Biochemist: The target is thiopurine S-methyltransferase from Myxococcota, possibly a single domain of it: MQPDFWKSRWAEGKIGFHEGRPNESLVAHFEVLREARRVFVPLCGKSEDLAYLASQGLEVVGVELVEDAVKAFFAEHGLDAQVTKKGVLTAYRAAGITIFAGDFFAVTPTDVGEVDAFYDRAALIALPPVLREKYVAHVKALAKRGLLITLEYPQEQLDGPPFAVMKDEVQKHYPGAKELGQNKATGPRLEPLGAVERVYAVG

The starting nanobody, numbered sequentially like the target, is: QVQLVESGGGLVQAGGSLRLSCAASGSPLSKYVSGWYRQAPGKQRELVAAIDLGGELRYADSVKGRFTLSRDNAKNTVYLQMNSLKPEDTAVYYCNVFRSGDYWGQGTQVTVSS

Here is the predicted structure of the unmutated complex.
């Protein structure tokens, strides 16, 4: 019997210790993703959100350009990832999480497989405006619905990244996006701005 | 580039007051979001108070009503008036400004004894 490795770490408070806590809005709105079997996480870094998603029973497929961040994620969780070359990408897999190290735009539907949803946090808002349309088009090619978390603040207050992505821009990218909630954004740069984190179901 | 110099820290008895100053050089403070952060031993750095480009003030819940942030543009200085100090306010206090860059002072120790 292999009880879920991530469930145990979540129950013991081990998720979030190495790079912070899972995102509060993800935890609060996980129901949007509950019926998914397999979730795609673009520009994931070594985010503890990956571990949280896995702890809830989902297969997780992430993409991260910085290979050292991918290695750090598995090492910090005490996992020996299986490493496989996939053309210009390198796949790291352990414990129900696969992270492709490489260029997000090089990832194909064949690479990620059949995903039921995507989780976009710290990805769309990491991109300057000129890249967002191309990014969103690529995400839509990989998954048809998802949970999106954005930031709102007057853009003149902070040059970014992270950038502000306001409600009308979200509707432009994802027509029919449904607002699920908001929270005060946390962190040393966002709290001084009174920034708002906003959560959407898209697709 | 912006240089920040904090002053005004020290040892004070509970219930007392201190006034922290952060003098900036290299650029006007009015072009940045400015604030004070603190870090107690073994804890994460946290926001204490900030003033944004529009002049709106924000305070951590733990200090509301006791601390007052102000900015003097003529002196290019931001202040933190700390009243009714408690032992849990003991920390290193850091001045920070940001917008296109992110600049920190070296910190000033505030110690509140009972």
């Amino acid at each position: 019997m292999q009880p879920d490795f991530w469930k145990s770490r979540w129950a013991e408070g081990k998720i979030g210790f190495h790079e912070g806590r899972p995102n509060e809005s993800l935890v609060a709105h996980f129901e949007v993703l509950r019926e998914a079997r397999r979730v795609f996480v673009p520009l994931c870094g070594k985010s503890e959100d990956l571990a949280y998603l896995a702890s809830q029973g989902l297969e997780v497929v992430g993409v991260e350009l910085v290979e050292d961040a991918v290695k750090a994620f598995f090492a910090e969780h005490g996992l020996d990832a299986q490493v496989t070359k996939k053309g210009v990408l390198t796949a790291y897999r352990a414990a129900g999480i696969t992270i492709f190290a490489g260029d997000f735009f090089a990832v194909t539907p064949t690479d990620v497989g059949e995903v039921d949803a995507f989780y976009d946090r710290a990805a769309l808002i990491a991109l300057p405006p000129v890249l967002r349309e191309k990014y969103v088009a690529h995400v839509k090619a990989l998954a048809k619905r998802g949970l999106l978390i954005t930031l709102e603040y007057p853009q003149e207050q902070l040059d970014g990244p992270p950038f502000a992505v306001m409600k009308d821009e979200v509707q432009k990218h994802y027509p029919g996006a449904k607002e699920l909630g908001q929270n005060k954004a946390t962190g040393p740069r966002l709290e001084p701005l009174g920034a708002v984190e906003r959560v959407y179901a898209v697709g | 580039q912006v240089q920040l110099v904090e002053s005004g820290g020290g040892l004070v008895q509970a219930g007392g007051s201190l006034r922290l100053s952060c003098a900036a050089s290299g650029s006007p403070l009015s072009k940045y979001v400015s604030g004070w952060y603190r870090q107690a031993p073994g804890k994460q750095r946290e926001l204490v108070a900030a003033i944004d480009l529009g002049g709106e003030l924000r305070y951590a819940d733990s200090v509301k009503g006791r601390f007052t942030l102000s900015r003097d543009n003529a002196k290019n200085t931001v202040y933190l008036q700390m009243n009714s100090l408690k032992p849990e306010d003991t920390a290193v206090y850091y001045c920070n400004v940001f917008r296109s860059g992110d600049y920190w002072g070296q910190g000033t120790q505030v110690t509140v004894s009972s």

Structural biologist: All structures and binding effects here are computational predictions, not experimental measurements.

Biochemist: In the model, does S100A tighten or loosen the complex?

Structural biologist: It loosens the modelled complex greatly. Ser100, in the binder's CDR3, only grazes the target's Asp159, yet with alanine no reliable pose emerges. The hydroxyl may matter more than that faint contact suggests.

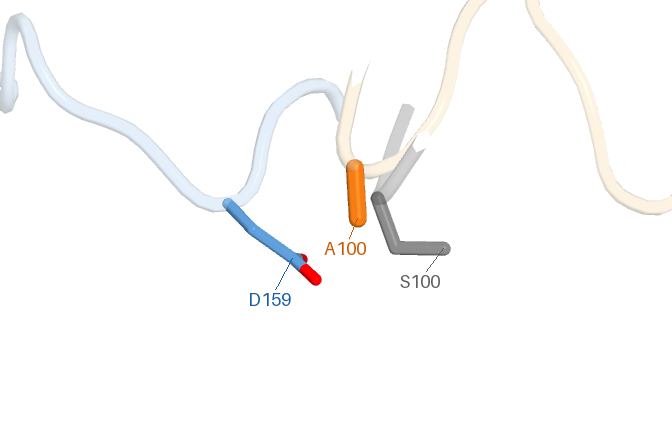
S100A overlaid on the parent pose near target Asp159, with the old side chain gray, the new one orange and target residues blue. Throughout, dashed lines are the polar contacts of just the one model drawn; some don't hold up in repeat predictions, and the text doesn't count them.

Biochemist: Rate S100G: helps, hurts, or neutral?

Structural biologist: It hurts predicted binding badly and leaves the pose uncertain. Glycine also removes the hydroxyl near the target's Asp159, and may make CDR3 too flexible.

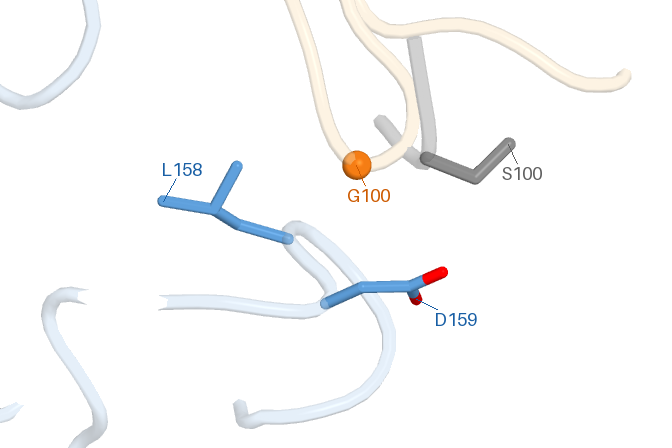
S100G overlaid on the parent pose, with target Leu158 and Asp159.

Biochemist: Which direction does binding move with R99L?

Structural biologist: Sharply downward, in the prediction. Arg99 in CDR3 hydrogen-bonds to the backbone of the target's Glu156 and pairs backbone to backbone with its Asp159. The variant cannot be placed reliably, perhaps because leucine's side chain cannot supply the Glu156 bond.

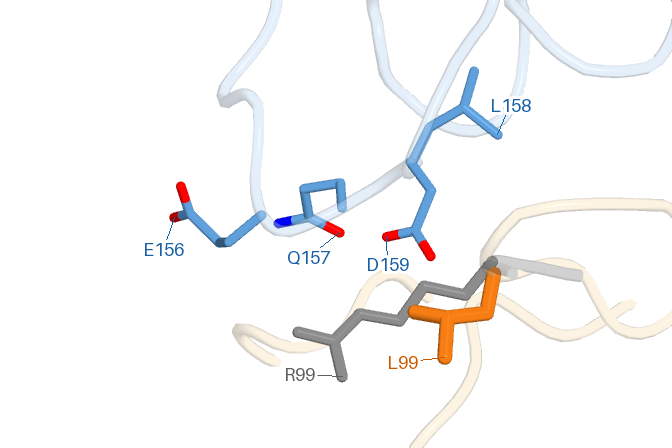
R99L overlaid on the parent pose, with target Glu156 through Asp159.

Biochemist: Tell me plainly whether R58Q helps or harms binding.

Structural biologist: It harms predicted binding. Arg58 in CDR2 hydrogen-bonds to the backbone of the target's Pro192 and rests against its Leu193 and Gly194. Glutamine may be too short to do likewise, though there is no dependable pose to check.

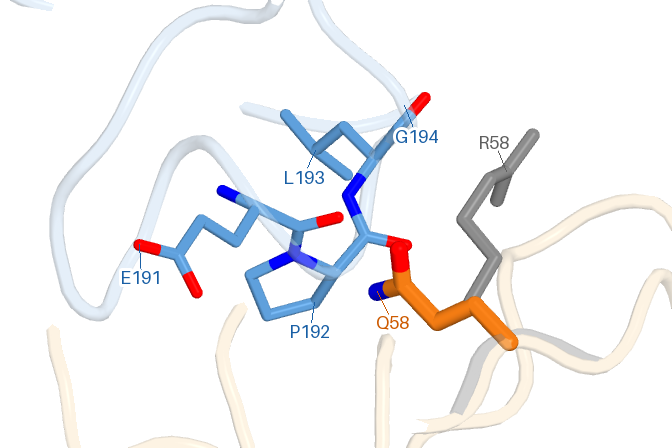
R58Q overlaid on the parent pose, with target Glu191 through Gly194.

Biochemist: Does V33I/G54A/F98L/S100A tighten or loosen the modelled complex?

Structural biologist: It loosens it greatly, with no clear predicted pose. In the parent sequence, Val33 in CDR1 touches the target's Leu193, Gly54 in CDR2 skims its Gln157, and Phe98 in CDR3 nestles among its Leu158, Arg189, Pro192 and Leu193. S100A is already damaging alone, so this step says little about the other substitutions.

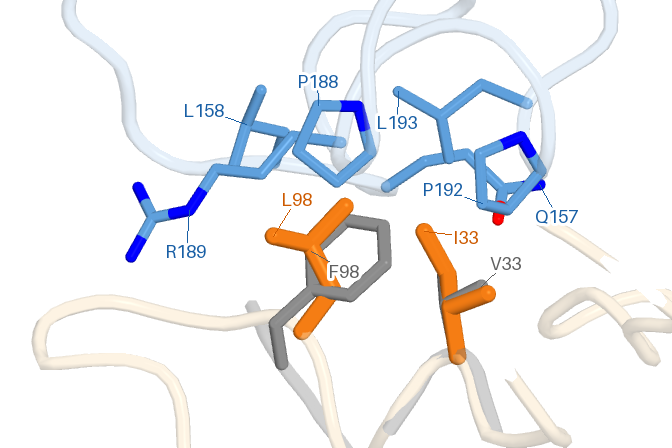
F98L and V33I overlaid on the parent pose, with target residues including Leu158, Arg189, Pro192 and Leu193.

Biochemist: How do you rate L53F?

Structural biologist: It hurts severely in the model. Leu53 in CDR2 lies against the target's Gln157 and hydrogen-bonds to it through its own backbone. A bulky ring might disrupt that close fit, but the variant's placement is unresolved.

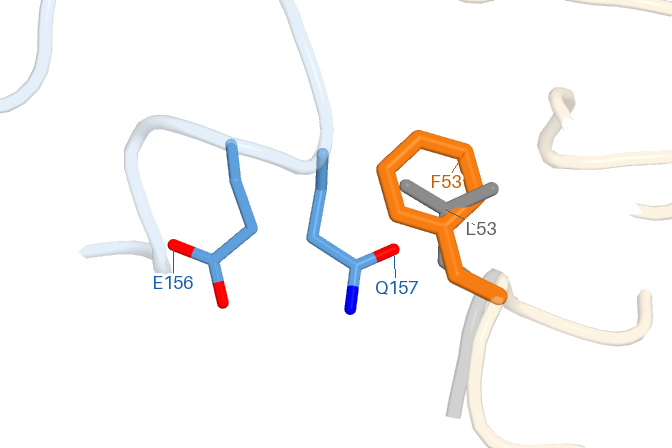
L53F overlaid on the parent pose, with target Glu156 and Gln157.

Biochemist: Which way does binding go with D102E?

Structural biologist: Downward, as computed. Asp102 in CDR3 forms a salt bridge with the target's Arg189. Glutamate keeps the charge but yields no trustworthy pose, so its extra length may fit poorly in this background. The starting design remains the parent sequence.

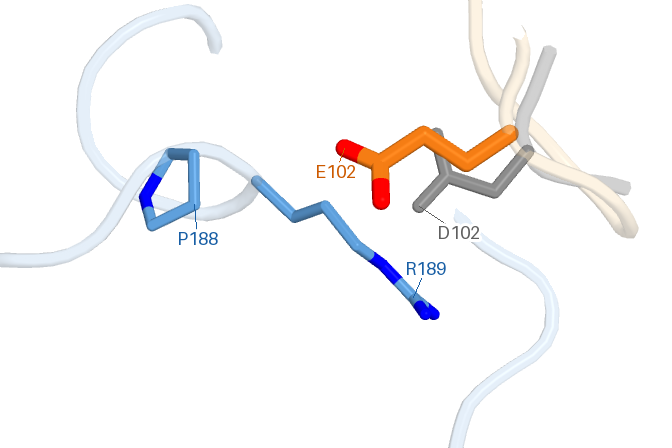
D102E with target Pro188 and Arg189.

Biochemist: Does N96Y help or harm?

Structural biologist: It helps predicted binding and is carried forward. Asn96 in CDR3 has no consistent target contact, whereas tyrosine reaches the target's Pro188 and Arg189, plausibly filling unused space with its ring. The binder's Tyr37 and Arg58 also gain packing against the target's Pro192, and binder Ser100 against target Asp159.

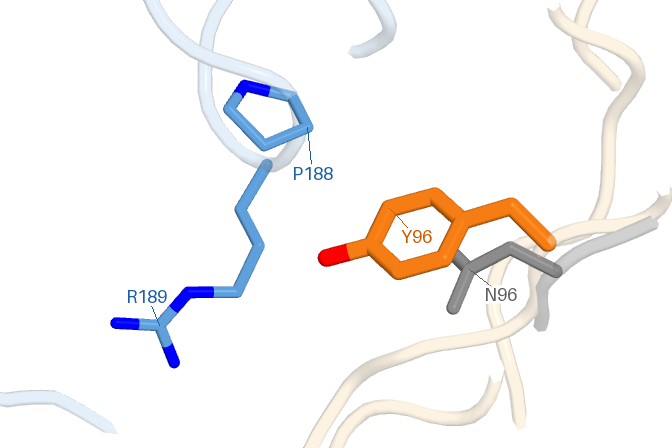
N96Y with target Pro188 and Arg189.

Biochemist: Is the complex tighter or looser with L53H/R58I/Y96I/R99H?

Structural biologist: Far looser in the model, with no settled pose. This replaces the new tyrosine and the binder side chains meeting the target's Gln157, Pro192 and Glu156. No single substitution can take the blame.

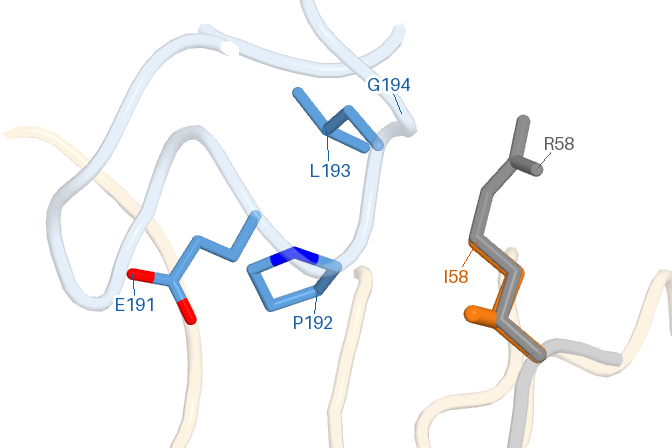
R58I overlaid on the parent pose, with target Glu191 through Gly194.

Biochemist: Rate E56S: helps, hurts, or neutral?

Structural biologist: It helps in the prediction and joins the parent sequence. Neither glutamate nor serine at this CDR2 position touches the target consistently, so the contacts do not explain the gain.

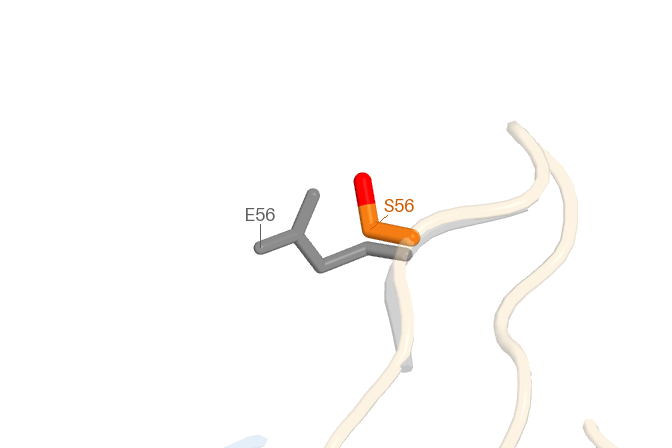
E56S, with no target residue close enough to be drawn.

Biochemist: Which direction does binding move with V33T?

Structural biologist: Steeply downward, by the prediction. The binder's Val33 now sits against the target's Gln157 and Leu193. Threonine keeps the Leu193 contact and hydrogen-bonds to Gln157, while the binder's Tyr96 loses the target's Arg189. Burying a hydroxyl beside leucine may cost more than the new bond repays.

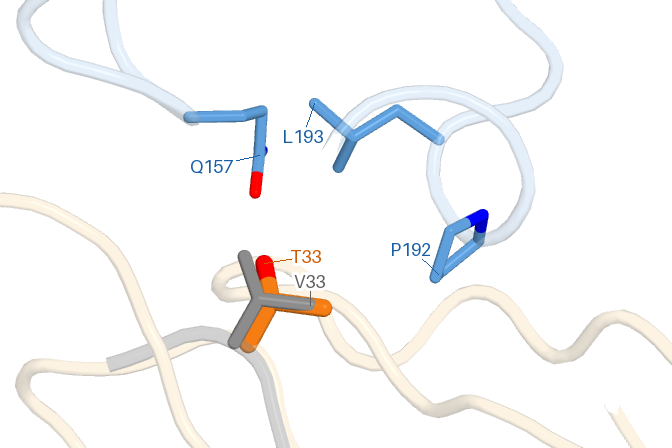
V33T with target Gln157, Pro192 and Leu193.

Biochemist: Plainly, does G54H help or harm?

Structural biologist: It harms modelled binding greatly, and the pose becomes unreliable. The binder's Gly54 only brushes the target's Gln157. There may be no room for histidine, or the loop may need a backbone shape that favors glycine.

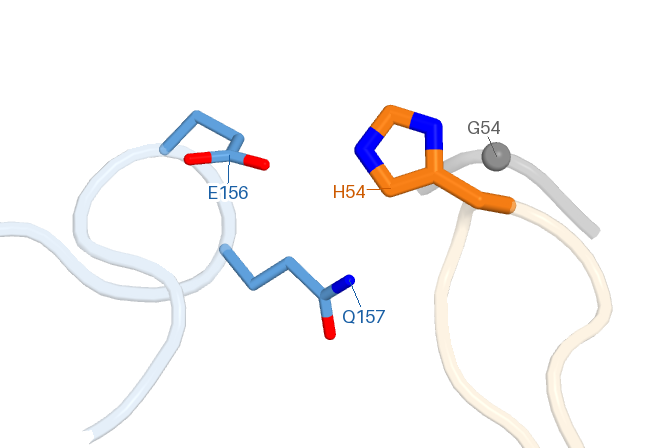
G54H with target Glu156 and Gln157.

Biochemist: Does D52R/R58K/S100T/D102E tighten or loosen the complex?

Structural biologist: It tightens the predicted complex, and all four substitutions are kept. In CDR2, Asp52 leans on the target's Gln157, whereas Arg52 hydrogen-bonds to the backbone of its Pro192. The binder's Lys58 touches that proline as arginine does. In CDR3, Thr100 turns a faint contact with the target's Asp159 into a hydrogen bond, and Glu102 rests against its Arg189, which Asp102 by now hardly reaches.

Threonine fits the idea that position 100 needs a hydroxyl, but this step isolates nothing. Since D102E alone hurts in the starting design, either its effect depends on context or the others outweigh it.

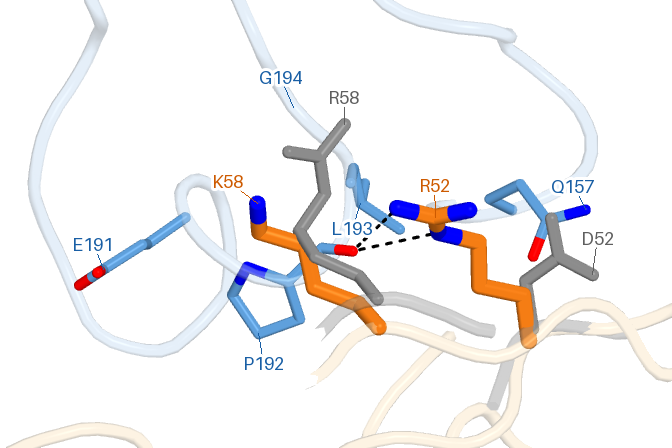
R58K and D52R with target Gln157 and Glu191 through Gly194.

Biochemist: What is your rating for F98L?

Structural biologist: It hurts computed binding badly. Leucine keeps the target's Leu158 and Arg189 but loses its Pro192 and Leu193. The binder's Tyr37 also loses its hydrogen bond to the backbone of target Pro188, although binder Glu102 gains contact with that proline. The phenyl ring seems necessary to span this patch.

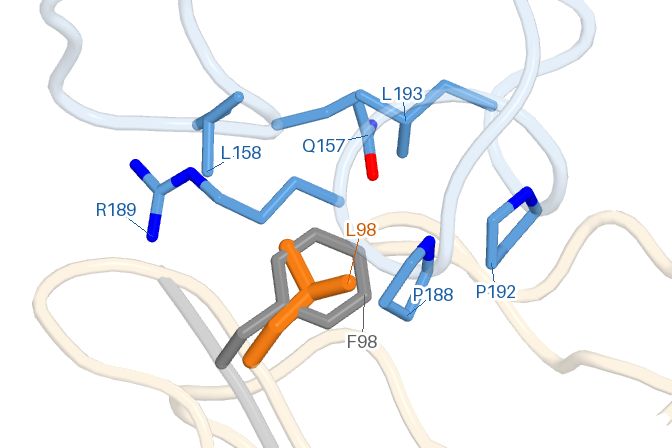
F98L with target residues including Leu158, Pro188, Arg189, Pro192 and Leu193.

Biochemist: Where does binding move with R52L?

Structural biologist: Predicted binding stays about flat, so the parent sequence keeps Arg52. Leucine trades the hydrogen bond to the target's Pro192 for packing against its Gln157 and Leu193, and the binder's Lys58 loses touch with Pro192. The gains and losses may roughly cancel.

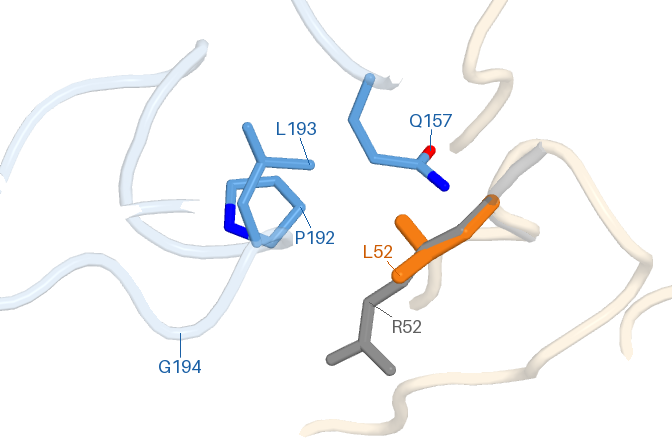
R52L with target Gln157, Pro192, Leu193 and Gly194.

Biochemist: Which design is best overall?

Structural biologist: The one carrying D52R/E56S/R58K/N96Y/S100T/D102E. It is predicted to bind far better than the start, with a confidently modelled interface: QVQLVESGGGLVQAGGSLRLSCAASGSPLSKYVSGWYRQAPGKQRELVAAIRLGGSLKYADSVKGRFTLSRDNAKNTVYLQMNSLKPEDTAVYYCYVFRTGEYWGQGTQVTVSS

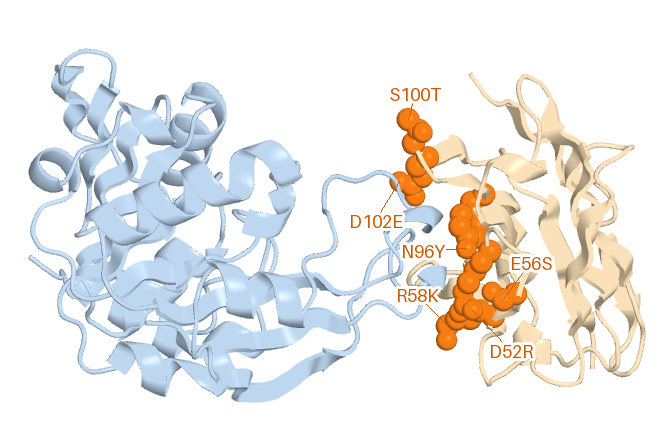
The whole final complex, with the target pale blue, the binder pale orange and side chains that differ from the start as orange spheres.

Biochemist: What does this target want from a binder?

Structural biologist: The predictions favor gripping two target stretches, Glu156 to Asp159 and Pro188 to Leu193, with the binder's aromatic Phe98 and nonpolar Val33 bridging them. Large rings and nonpolar side chains suit the target's prolines. The binder's framework Tyr37 and Trp104 cover Pro188, while its Leu47 and, in the final model, Tyr96 meet Pro192.

Hydrogen bonds secure the first stretch. The binder's Leu53 backbone engages the target's Gln157, and its Arg99 and Thr100 engage Asp159, with Arg99 adding a salt bridge there and a bond to the Glu156 backbone. Binder position 52 accepts arginine or leucine, Ser56 is favored for unclear reasons, and Lys58, Thr100 and Glu102 are supported only as part of a combination.

In the binder, the predictions argue against shrinking Phe98, making Val33 polar, adding bulky rings at 53 or 54, replacing Arg99 with leucine or Arg58 with glutamine, and removing the hydroxyl at 100.